# Point mutations in a nanobody designed against a RelE/ParE family toxin

The target was a type II toxin-antitoxin system RelE/ParE family toxin from Actinomycetes.

Target sequence: MTDAWTWEYNPDAEHVIAGFPPTVILEVERLADQLAILGRDAVHAGRGPLHGGGLRTLDLYGGRGFLNFIVAEHLRLVLIVRVTWMD

Starting nanobody, numbered sequentially rather than by an antibody scheme: QWQLVESGGGLVQAGGSLRLSCTASGFTVSTVIMGWYRQTAGNEREWVAFITIGGRTRYADSVKGRFTISRDNAKNTVYLQMNSLKPEDTAVYYCAAEYVDYDNDIYLYEYWGQGTPVTVSS

Computed backbone of the complex, before any changes:
Amino acid sequence: MTDAWTWEYNPDAEHVIAGFPPTVILEVERLADQLAILGRDAVHAGRGPLHGGGLRTLDLYGGRGFLNFIVAEHLRLVLIVRVTWMD
Amino acid sequence: QWQLVESGGGLVQAGGSLRLSCTASGFTVSTVIMGWYRQTAGNEREWVAFITIGGRTRYADSVKGRFTISRDNAKNTVYLQMNSLKPEDTAVYYCAAEYVDYDNDIYLYEYWGQGTPVTVSS
Repeated sequence: MTDAWTWEYNPDAEHVIAGFPPTVILEVERLADQLAILGRDAVHAGRGPLHGGGLRTLDLYGGRGFLNFIVAEHLRLVLIVRVTWMD
Repeated sequence: QWQLVESGGGLVQAGGSLRLSCTASGFTVSTVIMGWYRQTAGNEREWVAFITIGGRTRYADSVKGRFTISRDNAKNTVYLQMNSLKPEDTAVYYCAAEYVDYDNDIYLYEYWGQGTPVTVSS
């Protein structure tokens, strides 16, 4: 079948994106789709800690929010672990 | 404390089958990503299969169509059904839990079992 990269909310969508505006959720999922398309290259997307890391960050709407993700290369999986929305 | 106990390994002829079991304690297997890895001497552990929190399964190309991962939440156990075994499948098989700890630094952590050896004779 397919070995394509995928993404998931971790632990699930209820914990990560419930209660956010629909436009924010759509943007998060658009970015998650793009991260999965990047596959292995997603380890270079966004910003990570200067000392290495596991947690990476993409800006939402010019810094009004943040999407935090982890690239699990050995699983070909992007985990969307937190969304922050600052009004 | 967390524990993962693998069982079901052993010696089998090529073309045969084995079912590995991994029973967890200290956490519920449906709350983390559960996976199987294998390792031969002198090499790094390689991913074999995993099952996500949502129940989606993924397999390494070398085992697709031959191996099946499954989860029995009532027994807090994950299985690896291995069919059509080849000598190349000979390895120590490890169960692992992969999880995110939201109470500390957010990071993908791994917890490992002790392994169960599988030998496939030609």

All structures and outcomes below were predicted by a model, and none was measured in an experiment.

## 1. Alanine in place of Arg58

In the starting nanobody, Arg58 of CDR2 formed hydrogen bonds with the target's Thr6 and the backbone of its Ala4. With alanine there, predicted affinity fell. Ala58 kept no steady contact with the target, and the binder's Glu98 also lost its hold on target His74. A methyl side chain cannot supply arginine's reach or hydrogen bonds, which probably explained the drop. The starting sequence remained the working design.

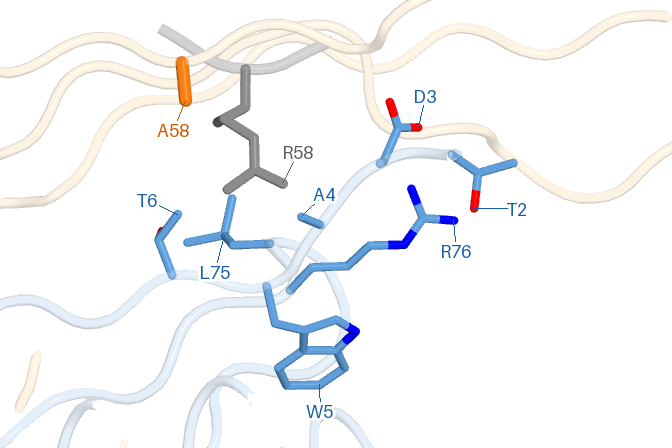
Binder Arg58 (old side chain, gray) and its alanine replacement (orange), with target residues including Ala4, Thr6 and Arg76 in blue. Here and below, any dashes link polar atoms that lie close in one sampled model; the text counts only contacts that most of the models share.

## 2. Lysine in place of Glu98

This mutation reversed the charge of a CDR3 residue that lay against target His74 and hydrogen-bonded to it. Predicted affinity was essentially unchanged, and the mutation was not kept. Lys98 rested on target Leu75 instead, while other binder residues both gained and lost contacts. Either these shifts offset one another, or the bond to His74 had contributed little.

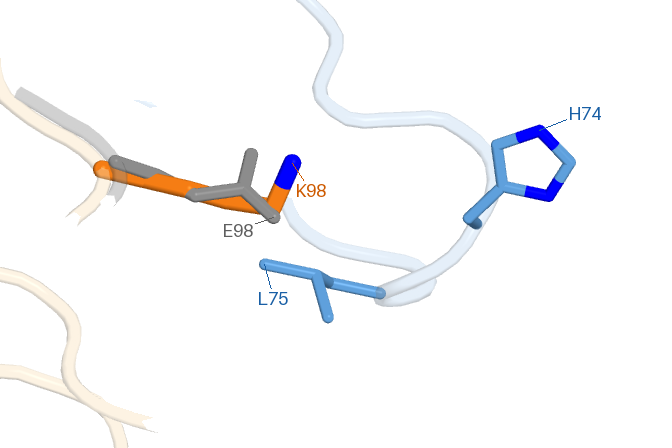
Lysine in place of Glu98, beside target His74 and Leu75.

## 3. Phenylalanine in place of Leu108

Leu108 of CDR3 sat against Ile70 and Ala72, two nonpolar strand residues of the target. The phenylalanine mutant was far less likely to bind, by the model. No reliable arrangement of the complex emerged, so new contacts could not be assigned. The rigid ring may have been too bulky for the space leucine occupied.

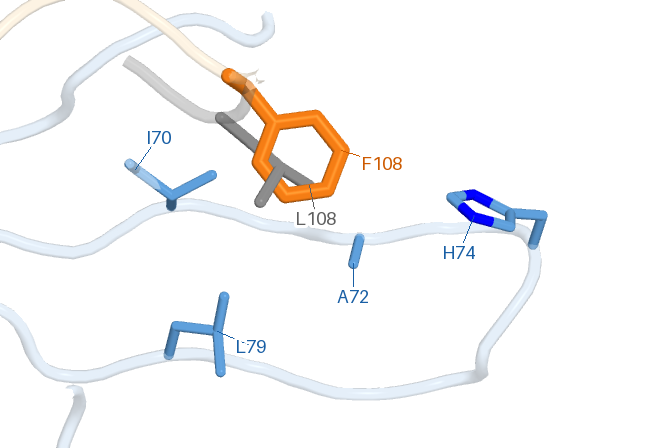
Phenylalanine in place of Leu108, with target Ile70, Ala72, His74 and Leu79.

## 4. Phenylalanine in place of Ile53

Ile53 of CDR2 made a hydrophobic contact with Pro11 in a target loop. Phenylalanine made the nanobody a poorer predicted binder. The ring still met Pro11 but found no additional partner, while binder Arg58 lost its bond to target Ala4 and binder Glu98 its packing against target His74. Accommodating the larger side chain may have shifted the binder.

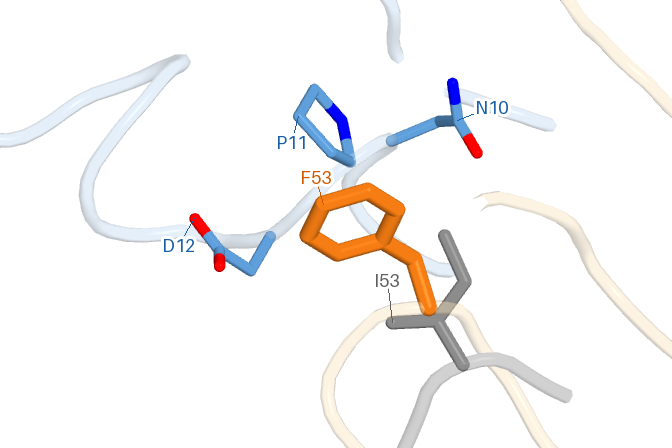
Phenylalanine in place of Ile53, near target Asn10, Pro11 and Asp12.

## 5. Valine in place of Leu108

Valine shortened the CDR3 side chain that covered target Ile70 and Ala72. Predicted affinity fell sharply, and the model could not place the nanobody with confidence. Valine, which branches close to the backbone, probably could not reach this surface as leucine did. Together with the phenylalanine result, this suggested that hydrophobicity alone was insufficient and that shape mattered.

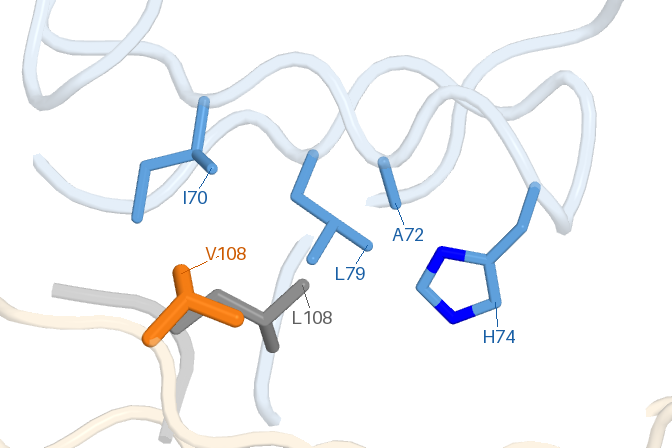
Valine in place of Leu108, with target Ile70, Ala72, His74 and Leu79.

## 6. Arginine in place of Ile33

Ile33 of CDR1 nestled against two target leucines, Leu75 and Leu79. With arginine, predicted affinity was much lower. The predicted complex was too uncertain to yield contacts. A likely cause was that a long, charged side chain had to give up water at a nonpolar patch that offered little in return.

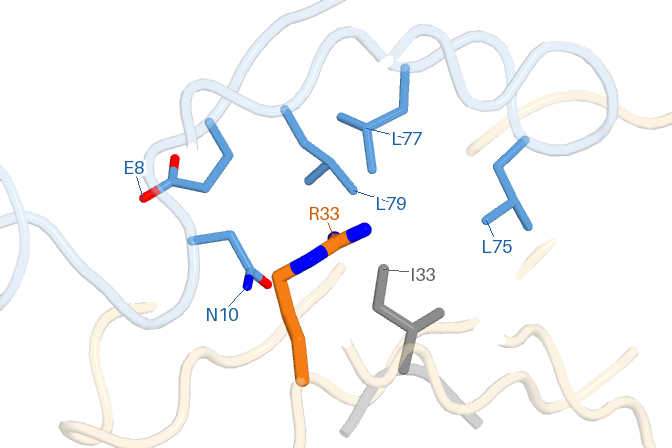
Arginine in place of Ile33, with target residues including Leu75, Leu77 and Leu79.

## 7. Histidine in place of Leu108

Histidine put a polar ring where the binder's leucine had met target Ile70 and Ala72. The result was a much poorer predicted binder. His108 touched both residues, but in the same loop Glu98 parted from target His74 and Val100 from target Asn10. Larger, smaller and more polar replacements had all been costly, implying a need for both leucine's shape and its nonpolar character.

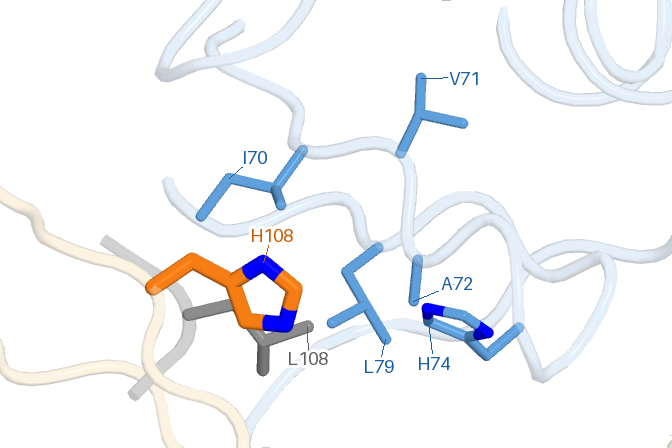
Histidine in place of Leu108, with target residues including Ile70, Ala72 and His74.

## 8. Tyrosine in place of Phe50

This mutation added a hydroxyl to the CDR2 ring lying across target Leu75 and Leu77. Predicted affinity rose, and the mutant became the working design. Tyr50 preserved both leucine contacts and formed a hydrogen bond to the backbone of Leu75. The gain plausibly came from adding a polar interaction without sacrificing the existing hydrophobic fit.

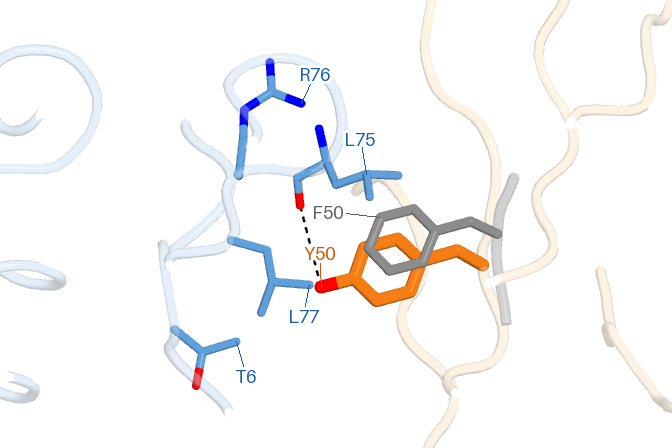
Tyrosine in place of Phe50, with target Thr6, Leu75, Arg76 and Leu77.

## 9. Tyrosine in place of Arg58

In the new working design, Arg58 leaned on target Thr6 and hydrogen-bonded to the target backbone at Ala4 and Arg76. Tyrosine lowered predicted affinity greatly. It traded those contacts for a hydrogen bond to target Glu8, against which binder Arg56 no longer packed. As with alanine, the probable problem was the loss of a long, flexible side chain able to donate hydrogen bonds to backbone carbonyls.

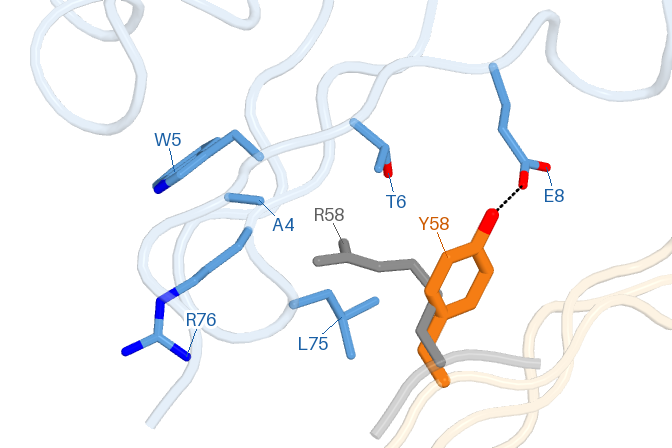
Tyrosine in place of Arg58, with target residues including Ala4, Thr6, Glu8 and Arg76.

## 10. Phenylalanine in place of Ile106

Ile106 of CDR3 contacted the nonpolar target residues Leu55 and Val81. By the model, the phenylalanine mutant was less likely to bind than the working design. Phe106 retained both partners and reached target Arg82, but binder Arg58 lost its bond to target Arg76, and binder Glu98 left target His74. The added contact seemingly did not compensate for adjustments elsewhere.

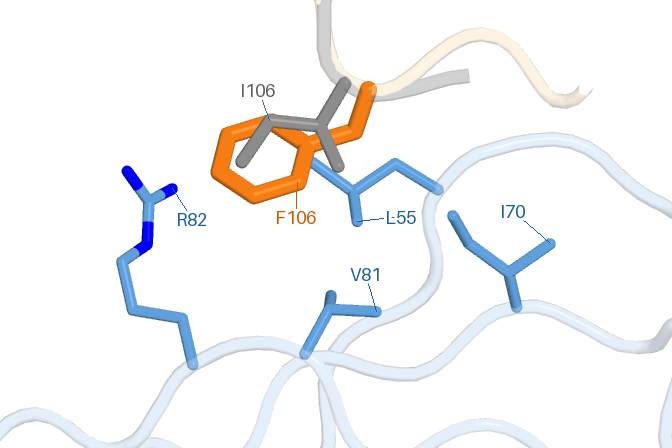
Phenylalanine in place of Ile106, with target Leu55, Ile70, Val81 and Arg82.

## 11. Methionine in place of Tyr50

Tyr50 covered target Leu75 and Leu77 and bonded to the Leu75 backbone. Predicted affinity was lower with methionine. Met50 reached both leucines but lacked the hydrogen bond, and contacts elsewhere were rearranged, including new ones from binder Trp47 and Trp112. A flexible chain was probably an incomplete substitute for a flat ring carrying a hydroxyl.

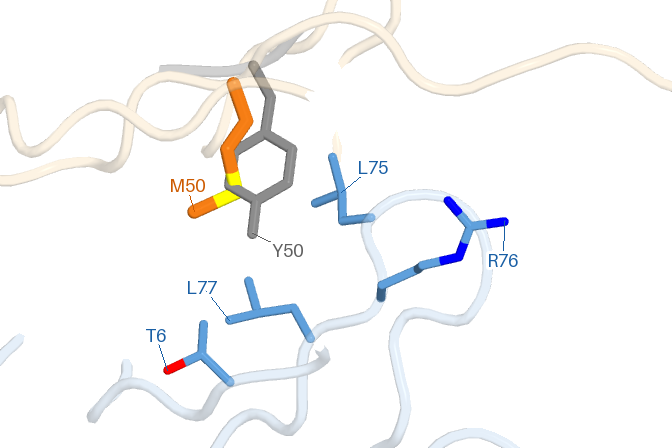
Methionine in place of Tyr50, with target Thr6, Leu75, Arg76 and Leu77.

## 12. Isoleucine in place of Tyr50

Isoleucine put a beta-branched side chain where tyrosine had engaged target Leu75 and Leu77. Predicted affinity fell steeply. Ile50 touched only Leu75 and made no hydrogen bond, although binder Tyr37 and Arg58 formed new ones to the target backbone. Losing the Leu77 contact as well as the hydroxyl may have made this mutation costlier than methionine.

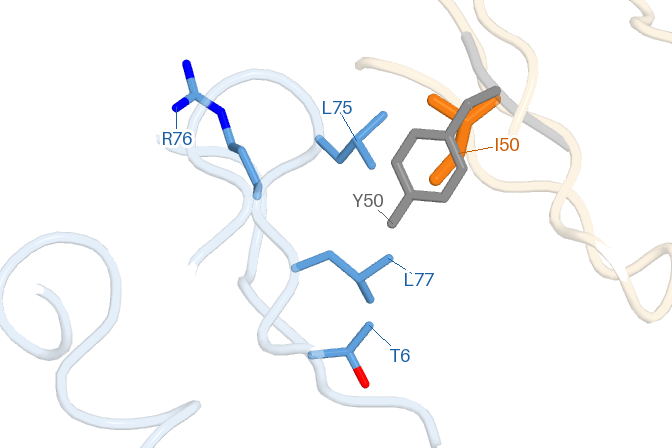
Isoleucine in place of Tyr50, near target Thr6, Leu75, Arg76 and Leu77.

## 13. Leucine in place of Tyr50

Leucine, an isomer of isoleucine, replaced the same ring over target Leu75 and Leu77. This mutant was a poorer predicted binder than the working design. Leu50 kept only the packing against Leu75, so the missing ring and hydroxyl were again the likely cause. Its own contacts did not explain why it fared less badly than isoleucine, though branching farther from the backbone might have helped.

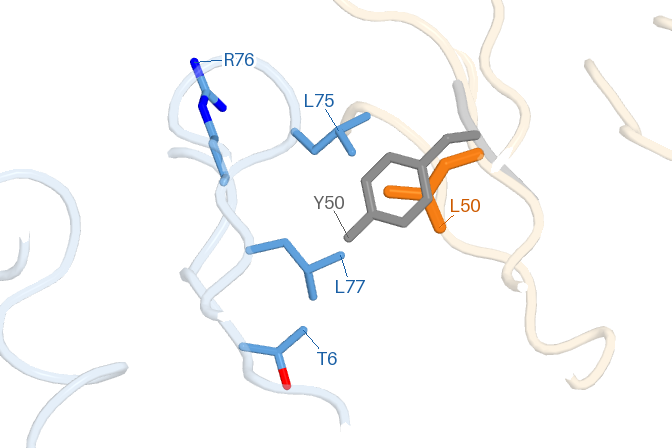
Leucine in place of Tyr50, beside target Thr6, Leu75, Arg76 and Leu77.

## 14. Tryptophan in place of Ile106

The largest aromatic side chain replaced the CDR3 isoleucine resting on target Leu55 and Val81. Predicted affinity was higher, and Trp106 joined Tyr50 in the working design. Tryptophan spanned target Leu55, Val81 and Arg82, while binder Glu98 lost contact with target His74. Phenylalanine had reached the same residues with the opposite outcome, so the partners alone did not explain the gain. The broader indole ring may have covered them more completely.

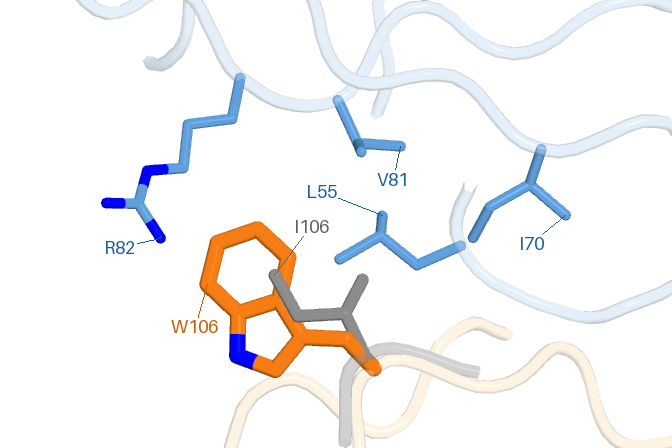
Tryptophan in place of Ile106, with target Leu55, Ile70, Val81 and Arg82.

## 15. Methionine in place of Trp106

Methionine substituted a slender chain for the indole lying over target Leu55, Val81 and Arg82. Predicted affinity fell. Met106 touched the same residues, but binder Leu108 lost its packing and backbone hydrogen bond with target Gly53. Binder Glu98 regained target His74 without rescuing the mutant. Tryptophan's breadth and rigidity may have helped seat this stretch of CDR3.

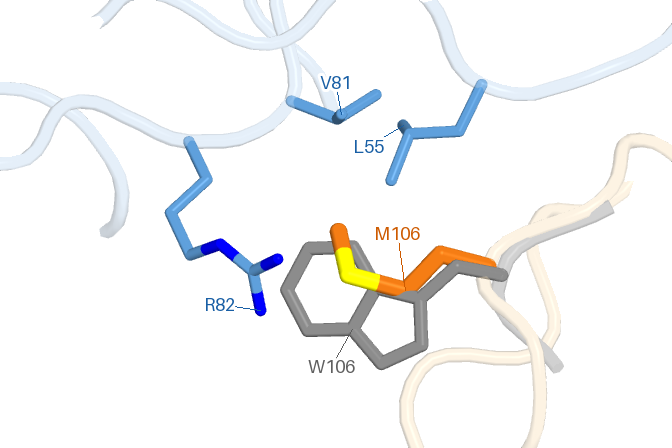
Methionine in place of Trp106, with target Leu55, Val81 and Arg82.

## 16. Asparagine in place of Tyr102

Tyr102 of CDR3 hydrogen-bonded to both the side chain and backbone of target Asn10, and lay against target Pro11 and Val81. With asparagine, the model made binding far less likely. Asn102 had no persistent target contact, and binder Thr52 lost its bond to target Glu8. Although polar, asparagine was presumably too short to replace either the hydroxyl's bonds or the ring's packing.

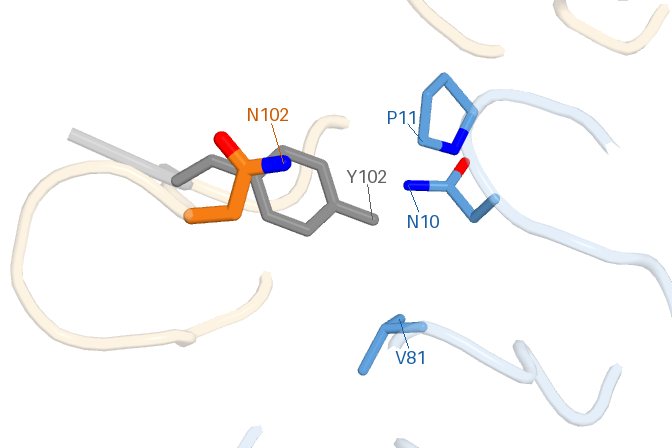
Asparagine in place of Tyr102, with target Asn10, Pro11 and Val81.

## 17. Leucine in place of Tyr50, with Trp106 present

In the working design carrying Trp106, Tyr50 lay on target Leu75 and Leu77 without its earlier hydrogen bond. Leucine again gave lower predicted affinity. Leu50 reached only Leu75, binder Thr52 lost its bond to target Glu8, and binder Leu108 separated from target Gly53. Tyrosine's advantage over leucine therefore seemed to involve the ring's reach, and not just that hydrogen bond.

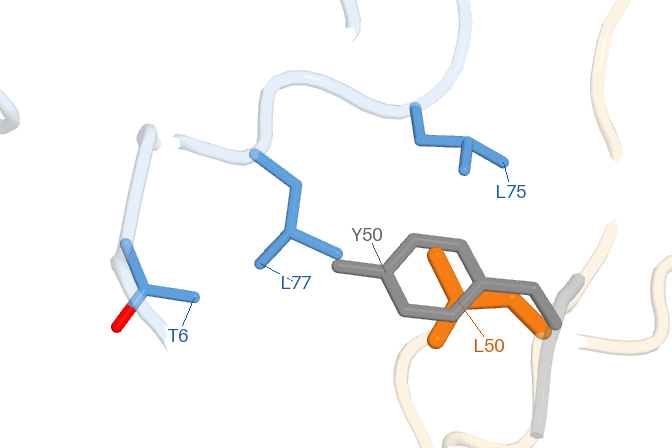
Leucine in place of Tyr50, with target Thr6, Leu75 and Leu77.

## 18. Threonine in place of Gly54

Gly54 of CDR2 only grazed target Glu8. Threonine left predicted affinity about level, and glycine was retained. Thr54 made a new contact with target Asp12, while binder Thr52 lost its hydrogen bond to Glu8. The gain and loss may have cancelled at this apparently peripheral position.

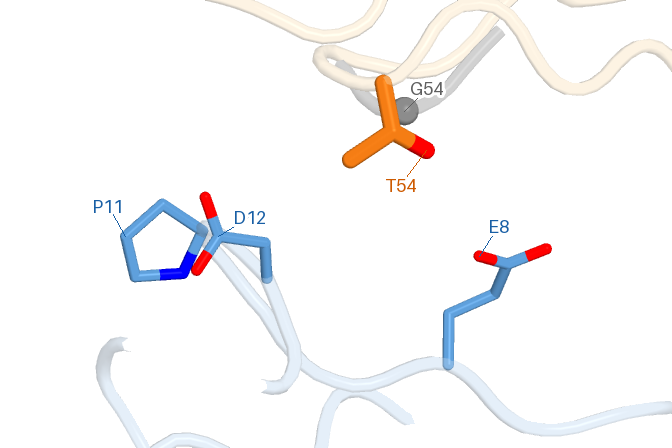
Threonine in place of Gly54, with target Glu8, Pro11 and Asp12.

## 19. Asparagine in place of Thr52

Thr52 of CDR2 sat against target Glu8 and hydrogen-bonded to it. The asparagine mutant was a better predicted binder and became the working design. Asn52 preserved both interactions, and binder Tyr50 now bonded to Glu8 as well. At target Leu75, binder Trp47 gained packing and binder Arg58 a bond to the backbone. The longer amide may have helped by letting these neighbors settle more favorably.

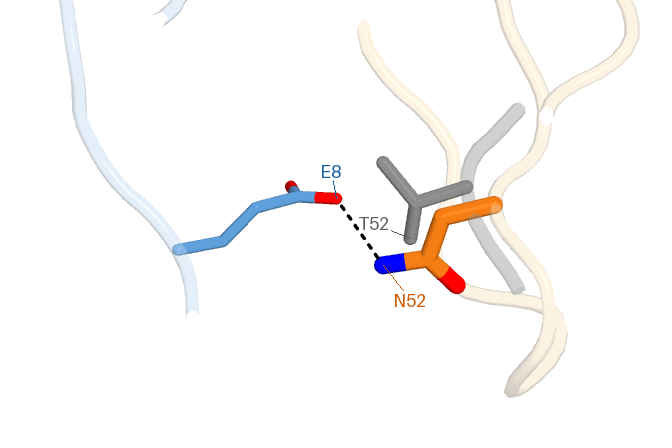
Asparagine in place of Thr52, beside target Glu8.

## Final design and the target's preferences

The best design carried tyrosine in place of Phe50, asparagine in place of Thr52 and tryptophan in place of Ile106. Its predicted affinity was much higher than that of the starting nanobody, and its interface was modelled with confidence.

Final sequence: QWQLVESGGGLVQAGGSLRLSCTASGFTVSTVIMGWYRQTAGNEREWVAYINIGGRTRYADSVKGRFTISRDNAKNTVYLQMNSLKPEDTAVYYCAAEYVDYDNDWYLYEYWGQGTPVTVSS

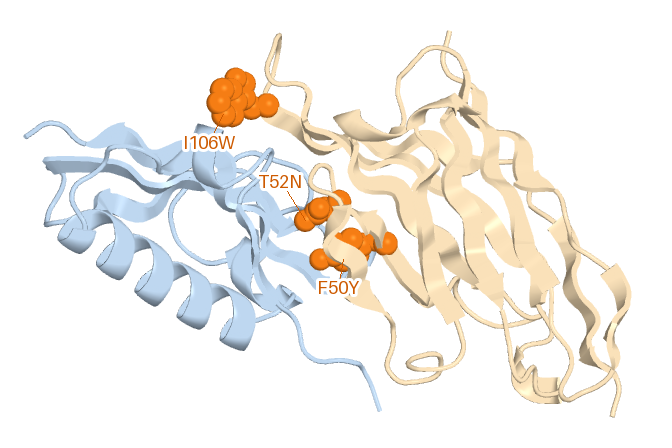
The final complex, with the target in pale blue, the binder in pale orange and the side chains that differ from the start as orange spheres.

The predictions favored closely fitted side chains over the target's nonpolar surfaces. Around target Leu75 and Leu77, these were the binder's nonpolar Ile33 and aromatic Tyr50. In CDR3, they were leucine at 108 beside target Ala72, and a broad tryptophan at 106 across target Leu55, Val81 and Arg82.

The favored polar contacts came from tyrosine at 102, which combined packing with bonds to target Asn10, and arginine at 58, which reached the target backbone. Target Glu8 was best served by hydrogen bonds from binder Tyr50 and Asn52, alongside a salt bridge from Arg56, a residue that was never varied. Binder positions 54 and 98 each tolerated the one mutation tried.

The model disfavored arginine at 33, aliphatic side chains or methionine at 50, phenylalanine at 53 or 106, methionine in place of Trp106, and every tested replacement of Arg58, Tyr102 or Leu108. Each mutation it favored preserved the old residue's contacts and brought further ones, although extra contacts alone did not ensure higher predicted affinity.